# Binder substitutions against a Cyanophyceae nucleotidyltransferase

The target is a nucleotidyltransferase from Cyanophyceae.

Target sequence: MSNTIAIHPSIHIDCDRLRKLCQHWQIIELALFGSVLREDFRPDSDIDLLITWDAQSHWTLLDFAQMHEDFALLLDRPVDLVSKRAIESSNNPLRRKEILNTAQLIYQK

Starting minibinder sequence: MSKKKLKKEIRKKALKLLGIDGYKFYRKNFGFTPEEAYKDLESVMKEAGFEPFTKEEYDKIVKEAEKDEDTSPTDKIIAALKLLASLAQ

In silico complex, binder last:
Amino acid sequence: MSNTIAIHPSIHIDCDRLRKLCQHWQIIELALFGSVLREDFRPDSDIDLLITWDAQSHWTLLDFAQMHEDFALLLDRPVDLVSKRAIESSNNPLRRKEILNTAQLIYQK
Amino acid sequence: MSKKKLKKEIRKKALKLLGIDGYKFYRKNFGFTPEEAYKDLESVMKEAGFEPFTKEEYDKIVKEAEKDEDTSPTDKIIAALKLLASLAQ
């Protein structure tokens, strides 16, 4: 079975599981950002995920909590979910530019 | 302490964390405006059986949250939300 994505040399994700989870949460784009893309990534680091949902989605705070748990199970480690909207509206221009210019797309609807 | 009183105390602690840190989580992770965050938090609190923050209380929470850009770790916020969800049943 070779349907996996290597998001880091030490971390592989089943493509079918990723697709089904993204479809469940109405995610249209999912990308990596943060330390997983850099040399300072540690074995105990959280995985930072940049998410764009379908415009018709209506998620509550409790839904976001469940999403965190679902992706943590998929990646077998803690995750930090951040919407693209949050990054684009950030008042930290260096962080905004760095994330948006370096994010690595791993799923697109 | 009875199970009813313990549940009420857990509820209080979850709501206290979700005031300032909940607001930061809405803003930092999901890009909600203060108004969007208030509407969602109001709905979550009502569903869990709590009286929501008044707008005045929430405005104070927003001001306090914006003095300090630090946020609680995501896992702490998620744990509080799971506790709140368990009480909403």

Every structure and binding outcome described here is computed, not measured.

## Mutant 1

Changing the binder's tyrosine 26 to glutamine, threonine 33 to glutamate and threonine 74 to lysine has a strongly negative predicted effect. No reliable complex emerges. In the starting design, which remains the reference, Tyr26 rests on target Leu61, and Thr74 meets target His68 and Asp80. Glutamine may be too polar for that leucine.

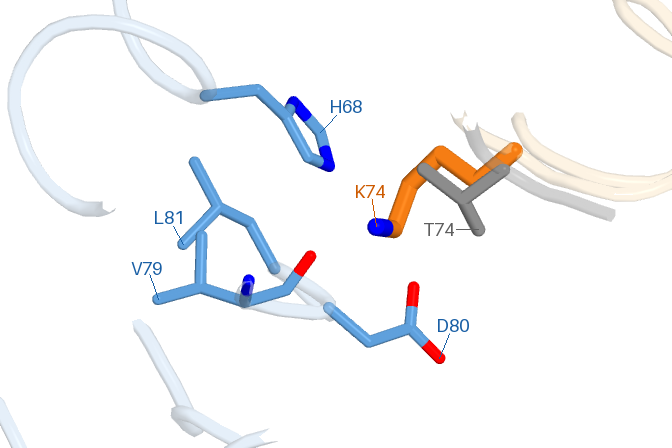
Threonine 74 to lysine, overlaid on the reference pose near target His68 and Asp80, with the old side chain gray, the new orange and target residues blue. Dashes in these pictures mark polar contacts in a single prediction; the text goes by what most predictions agree on, which may be fewer bonds.

## Mutant 2

Tyrosine 26 to leucine with serine 43 to glutamate is predicted to improve binding, and becomes the reference. Leu26, in the binder's first helix, keeps target Leu61 and adds Phe64. Position 43 makes no lasting contact, so better hydrophobic packing is the likelier cause.

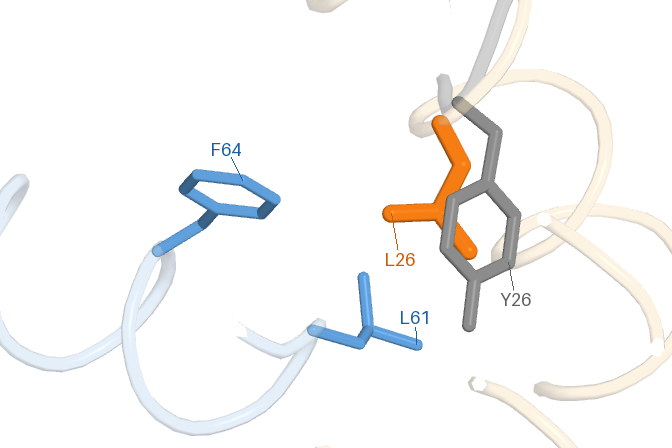
Tyrosine 26 to leucine, beside target Leu61 and Phe64.

## Mutant 3

Phenylalanine 30 to methionine, leucine 81 to isoleucine and lysine 82 to arginine leave predicted affinity about level, and are not kept. Met30 extends its packing to target Val82 and Ser83, while Ile81 loses target Leu61 and Ala65. Arg82 preserves the salt bridge to target Glu69. Gains and losses may cancel.

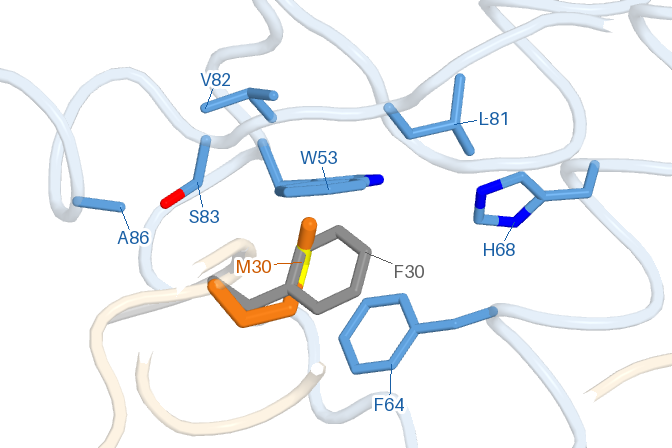
Phenylalanine 30 to methionine, among target Trp53, Phe64, Leu81, Val82 and Ser83.

## Mutant 4

Computed binding goes down sharply with asparagine 29 to phenylalanine, phenylalanine 32 to arginine and leucine 81 to valine. The binder cannot be placed confidently. Phe29 lacks the asparagine's side-chain hydrogen bonding beside the target strand, and Arg32 puts charge where a ring covered target Phe64. Either could be costly.

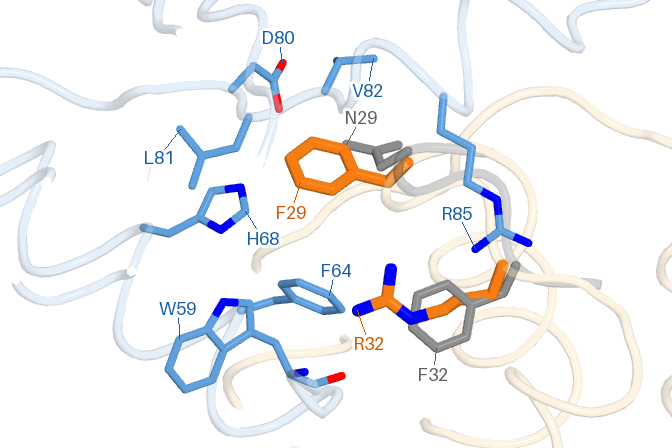
Asparagine 29 to phenylalanine and phenylalanine 32 to arginine, overlaid on the reference pose near target Phe64, Asp80 and Arg85.

## Mutant 5

Asparagine 29 to lysine, glutamate 36 to aspartate and lysine 82 to tyrosine are heavily disfavored by the calculation. There is no dependable pose. The reference has salt bridges from Glu36 to target Arg85 and from Lys82 to target Glu69; the shorter aspartate may not reach, and tyrosine has no charge.

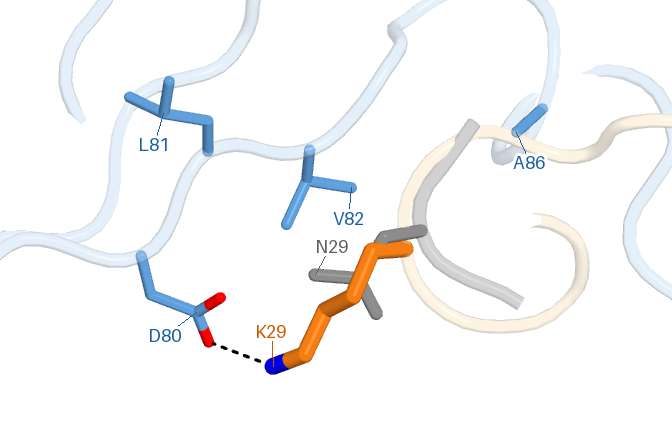
Asparagine 29 to lysine, near target Asp80, Leu81 and Val82.

## Mutant 6

With glutamate 47 to asparagine and isoleucine 78 to leucine, predicted affinity is lower. Leu78, in the fourth helix, holds target Ala65 but loses His68. Target Leu62 loses both binder Val44 and its faint contact with position 47. Thinner packing on the target helix plausibly explains the drop.

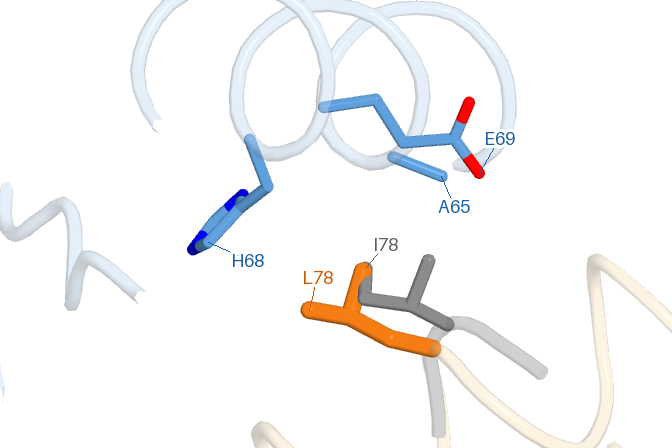
Isoleucine 78 to leucine, facing target Ala65, His68 and Glu69.

## Mutant 7

Aspartate 40 to arginine with valine 44 to histidine is predicted to impair binding. Asp40, in the second helix, packs against target Thr60 and Leu61 and hydrogen-bonds to the Leu61 backbone. Arg40 trades all this for a bond to the target's Trp59 backbone, while His44 keeps valine's partners. A short side chain probably fits position 40 better.

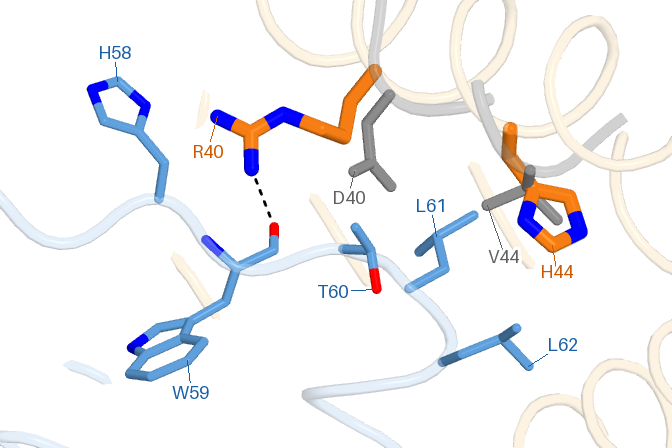
Aspartate 40 to arginine and valine 44 to histidine, along target Trp59 to Leu62.

## Mutant 8

The predicted effect of leucine 26 to glutamate with isoleucine 78 to leucine is severely negative. The complex is left uncertain. Leu78 accompanied a milder loss in mutant 6, so suspicion falls on Glu26, which would bury a charge against target Leu61 and Phe64.

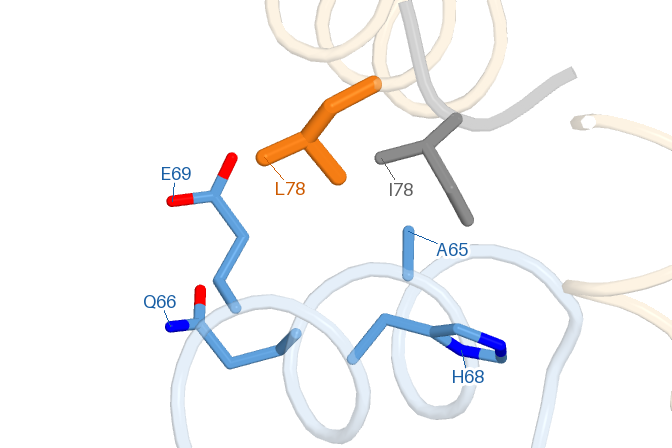
Isoleucine 78 to leucine, near target Ala65, Gln66, His68 and Glu69.

## Mutant 9

Asparagine 29 to lysine with glutamate 36 to phenylalanine gives far lower predicted affinity. No trustworthy pose is found, and phenylalanine cannot form the salt bridge to target Arg85. Like mutant 5, this alters both 29 and 36, so their effects remain entangled.

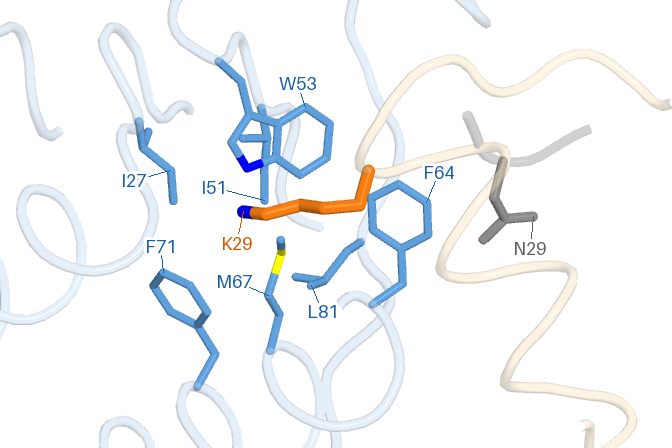
Asparagine 29 to lysine, overlaid on the reference pose, with target Trp53, Phe64 and Leu81.

## Mutant 10

Computed binding goes up with asparagine 29 to lysine, aspartate 40 to asparagine and valine 44 to threonine, giving a new reference. Lys29 gives up some hydrogen bonds but forms a salt bridge with target Asp80 and keeps its backbone pairing with target Ser83. Asn40 bonds to the target backbone at both Trp59 and Leu61, and Thr44 adds a bond to the latter. Binder Glu47 gains target Thr60 and Leu62.

Credit cannot be divided, but Lys29 is tolerated here, which points toward the loss of Glu36 in mutants 5 and 9.

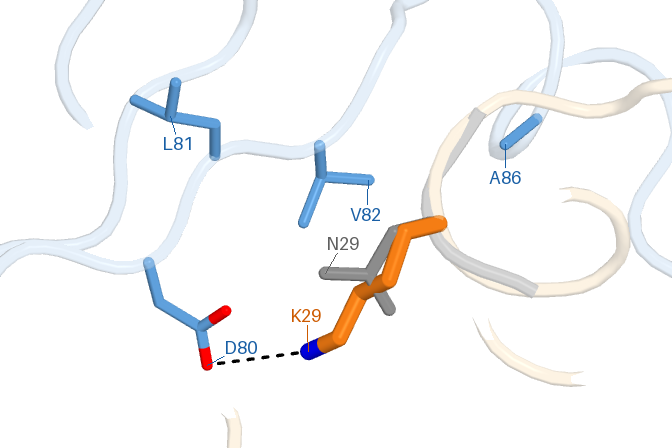
Asparagine 29 to lysine, with target Asp80, Leu81 and Val82.

## Mutant 11

Phenylalanine 30 to glutamine with threonine 74 to isoleucine is favored by the calculation and becomes the reference. Gln30 still lies against target Trp53 and Phe64 and adds a hydrogen bond to the target's Leu81 backbone. Ile74 keeps target His68 but gives up the bond to Asp80. Satisfying the strand's backbone may outweigh the packing lost at binder Ile78 and Leu81, though neither substitution is tested alone.

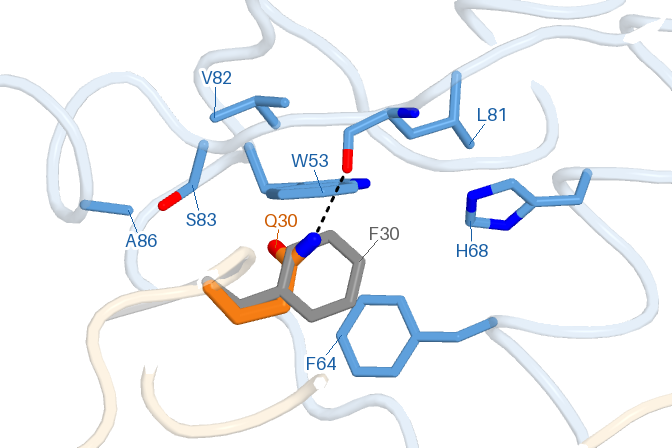
Phenylalanine 30 to glutamine, among target Trp53, Phe64, Leu81 and Ser83.

## Mutant 12

Lysine 55 to arginine and proline 73 to asparagine make little predicted difference, and the reference stands. Neither position touches the target consistently, before or after.

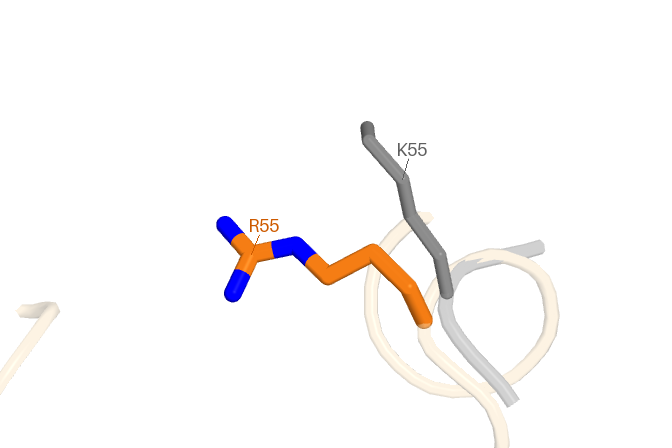
Lysine 55 to arginine, with no target residue close enough to draw.

## Mutant 13

Glutamate 43 to serine with isoleucine 74 to tyrosine has a negative predicted effect. Tyr74 adds contacts with target Asp80 and Leu81, but binder Phe25 loses target His68, Ile78 loses target Ala65, and the Lys82 salt bridge breaks. Position 43 only grazes target Thr60 either way, so the large ring probably displaces its neighbors.

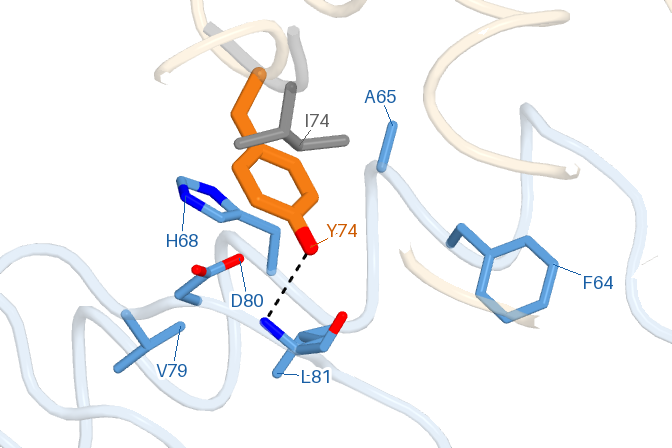
Isoleucine 74 to tyrosine, near target His68, Asp80 and Leu81.

## Mutant 14

Predicted affinity is essentially unchanged by lysine 7 to serine, phenylalanine 25 to tyrosine and methionine 45 to leucine, which are not retained. Tyr25 covers target Leu61, Phe64 and His68 just as phenylalanine does. The other positions have no stable target contact.

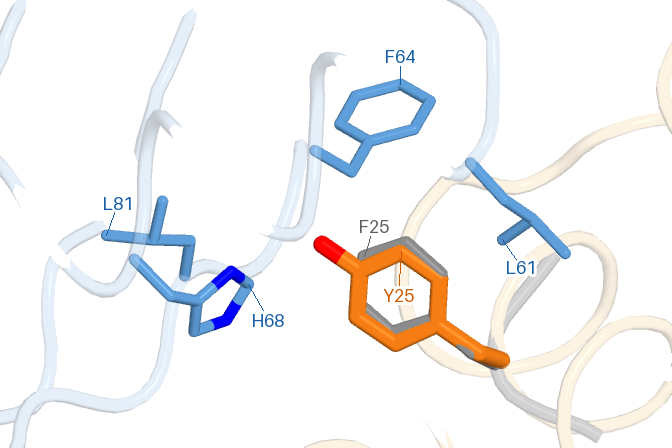
Phenylalanine 25 to tyrosine, against target Leu61, Phe64 and His68.

## Mutant 15

Leucine 18 to methionine, glutamine 30 to glutamate and glycine 31 to tyrosine are predicted to impair binding greatly. Glu30 loses target Trp53 and both hydrogen bonds to the strand. Tyr31 reaches target Ala86 and Ser89, but the loop's backbone bond to target Arg85 disappears, as does the Glu36 salt bridge. Met18 remains peripheral, so these broken anchors are the likely cause.

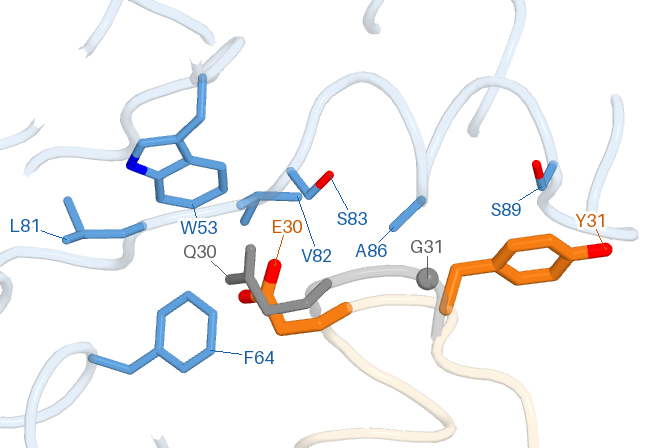
Glutamine 30 to glutamate and glycine 31 to tyrosine, near target Trp53, Phe64, Ala86 and Ser89.

## Mutant 16

Glycine 22 to alanine with threonine 33 to isoleucine is strongly disfavored by the calculation. No convincing complex results. The original residues only brush target Leu61 and Arg85, respectively, so their contacts do not explain the loss.

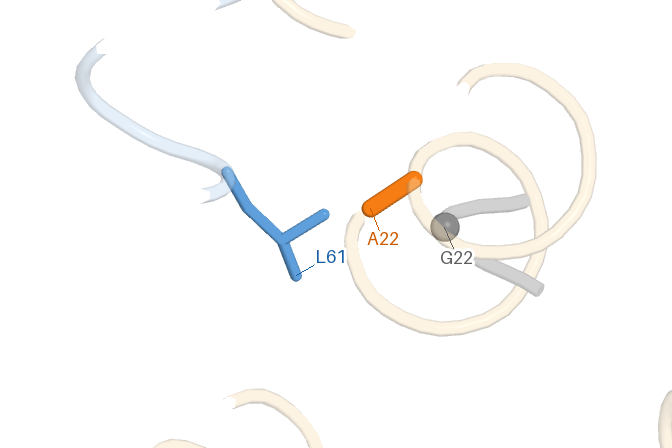
Glycine 22 to alanine, next to target Leu61.

## Mutant 17

With leucine 18 to lysine and lysine 29 to glutamate, computed binding goes down steeply. The pose is unresolved. Glu29 would replace attraction to target Asp80 with repulsion, and Lys18 may also bring unwelcome charge near target Leu61.

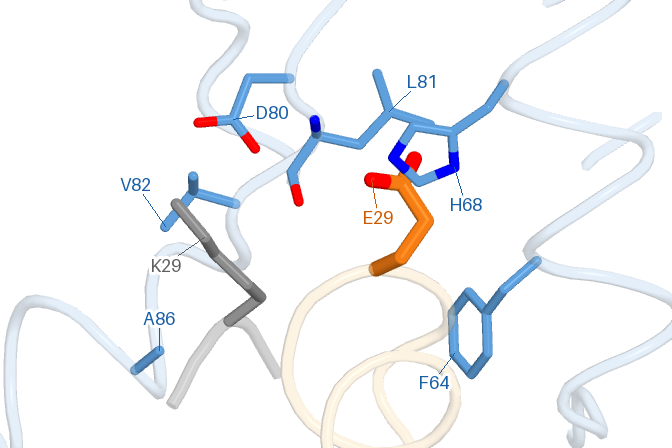
Lysine 29 to glutamate, overlaid on the reference pose near target Asp80, Leu81 and Val82.

## Mutant 18

Predicted affinity is much lower with phenylalanine 32 to tryptophan and asparagine 40 to tyrosine. Trp32 packs against target Phe64, and Tyr40 against target Thr60 and Leu61. However, the hydrogen bonds from position 40 to target Trp59, Thr44 to target Leu61 and Glu47 to target Thr60 all vanish. Bulk at 40 again seems to disrupt this polar network.

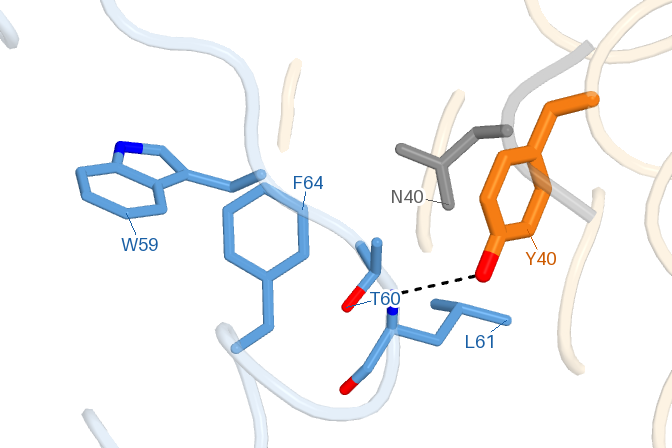
Asparagine 40 to tyrosine, beside target Trp59, Thr60, Leu61 and Phe64.

## Mutant 19

The predicted effect of leucine 18 to valine, glycine 22 to tyrosine and leucine 81 to isoleucine is negative. Tyr22 gains target Leu61 and Phe64, but binder Leu26 loses both and Phe25 loses Leu61, suggesting that the ring crowds them out. Ile81 shifts from target Leu62 to Leu61, while Val18 stays marginal.

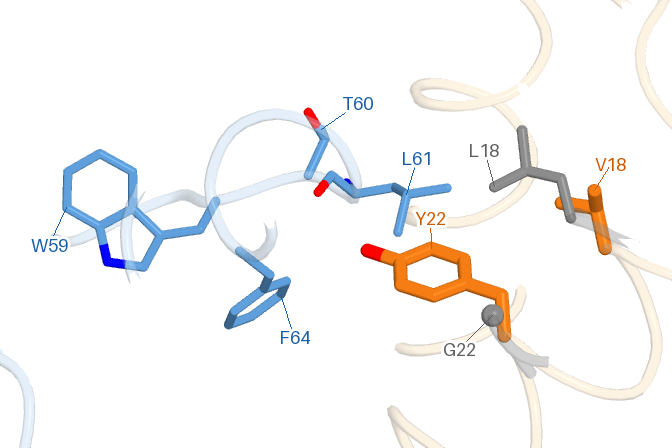
Glycine 22 to tyrosine and leucine 18 to valine, near target Leu61 and Phe64.

## The best design and what the target wants

Mutant 11 is the best design, with a confidently modelled interface and much higher predicted affinity than the start. It carries Leu26 and Glu43 from mutant 2, Lys29, Asn40 and Thr44 from mutant 10, and its own Gln30 and Ile74.

Final sequence: MSKKKLKKEIRKKALKLLGIDGYKFLRKKQGFTPEEAYKNLEETMKEAGFEPFTKEEYDKIVKEAEKDEDTSPIDKIIAALKLLASLAQ

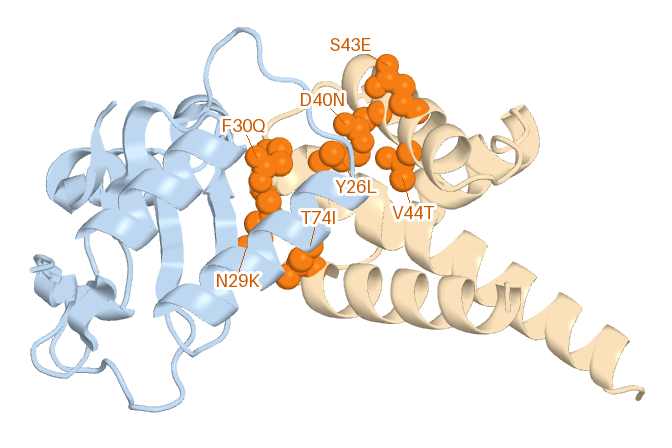
The whole final complex, with the target pale blue, the binder pale orange and side chains that differ from the start as orange spheres.

The predictions favor hydrophobic cover on the target helix spanning Leu61 to His68. The binder supplies it with an aromatic ring at 25, leucine at 26 and 81, and isoleucine at 74 and 78.

Around that patch, they favor short polar residues at binder positions 40 and 44 to bond with the target's Trp59 and Leu61 backbone, and glutamine at 30 to bond with its strand. Binder Lys29, Glu36 and Lys82 complement target Asp80, Arg85 and Glu69, respectively, while Gly31 bonds to Arg85 through its backbone. Binder Glu47 bonds to target Thr60, although its closeness to target Asp63 is a possible liability.

The calculations argue against acidic residues at binder positions 26, 29 and 30, replacing Glu36 or Gly22, and bulky side chains at 31, 40 and 74. These warnings are inferences from combined substitutions, but a pattern recurs: new contacts from a large ring do not raise predicted affinity when neighboring contacts are lost.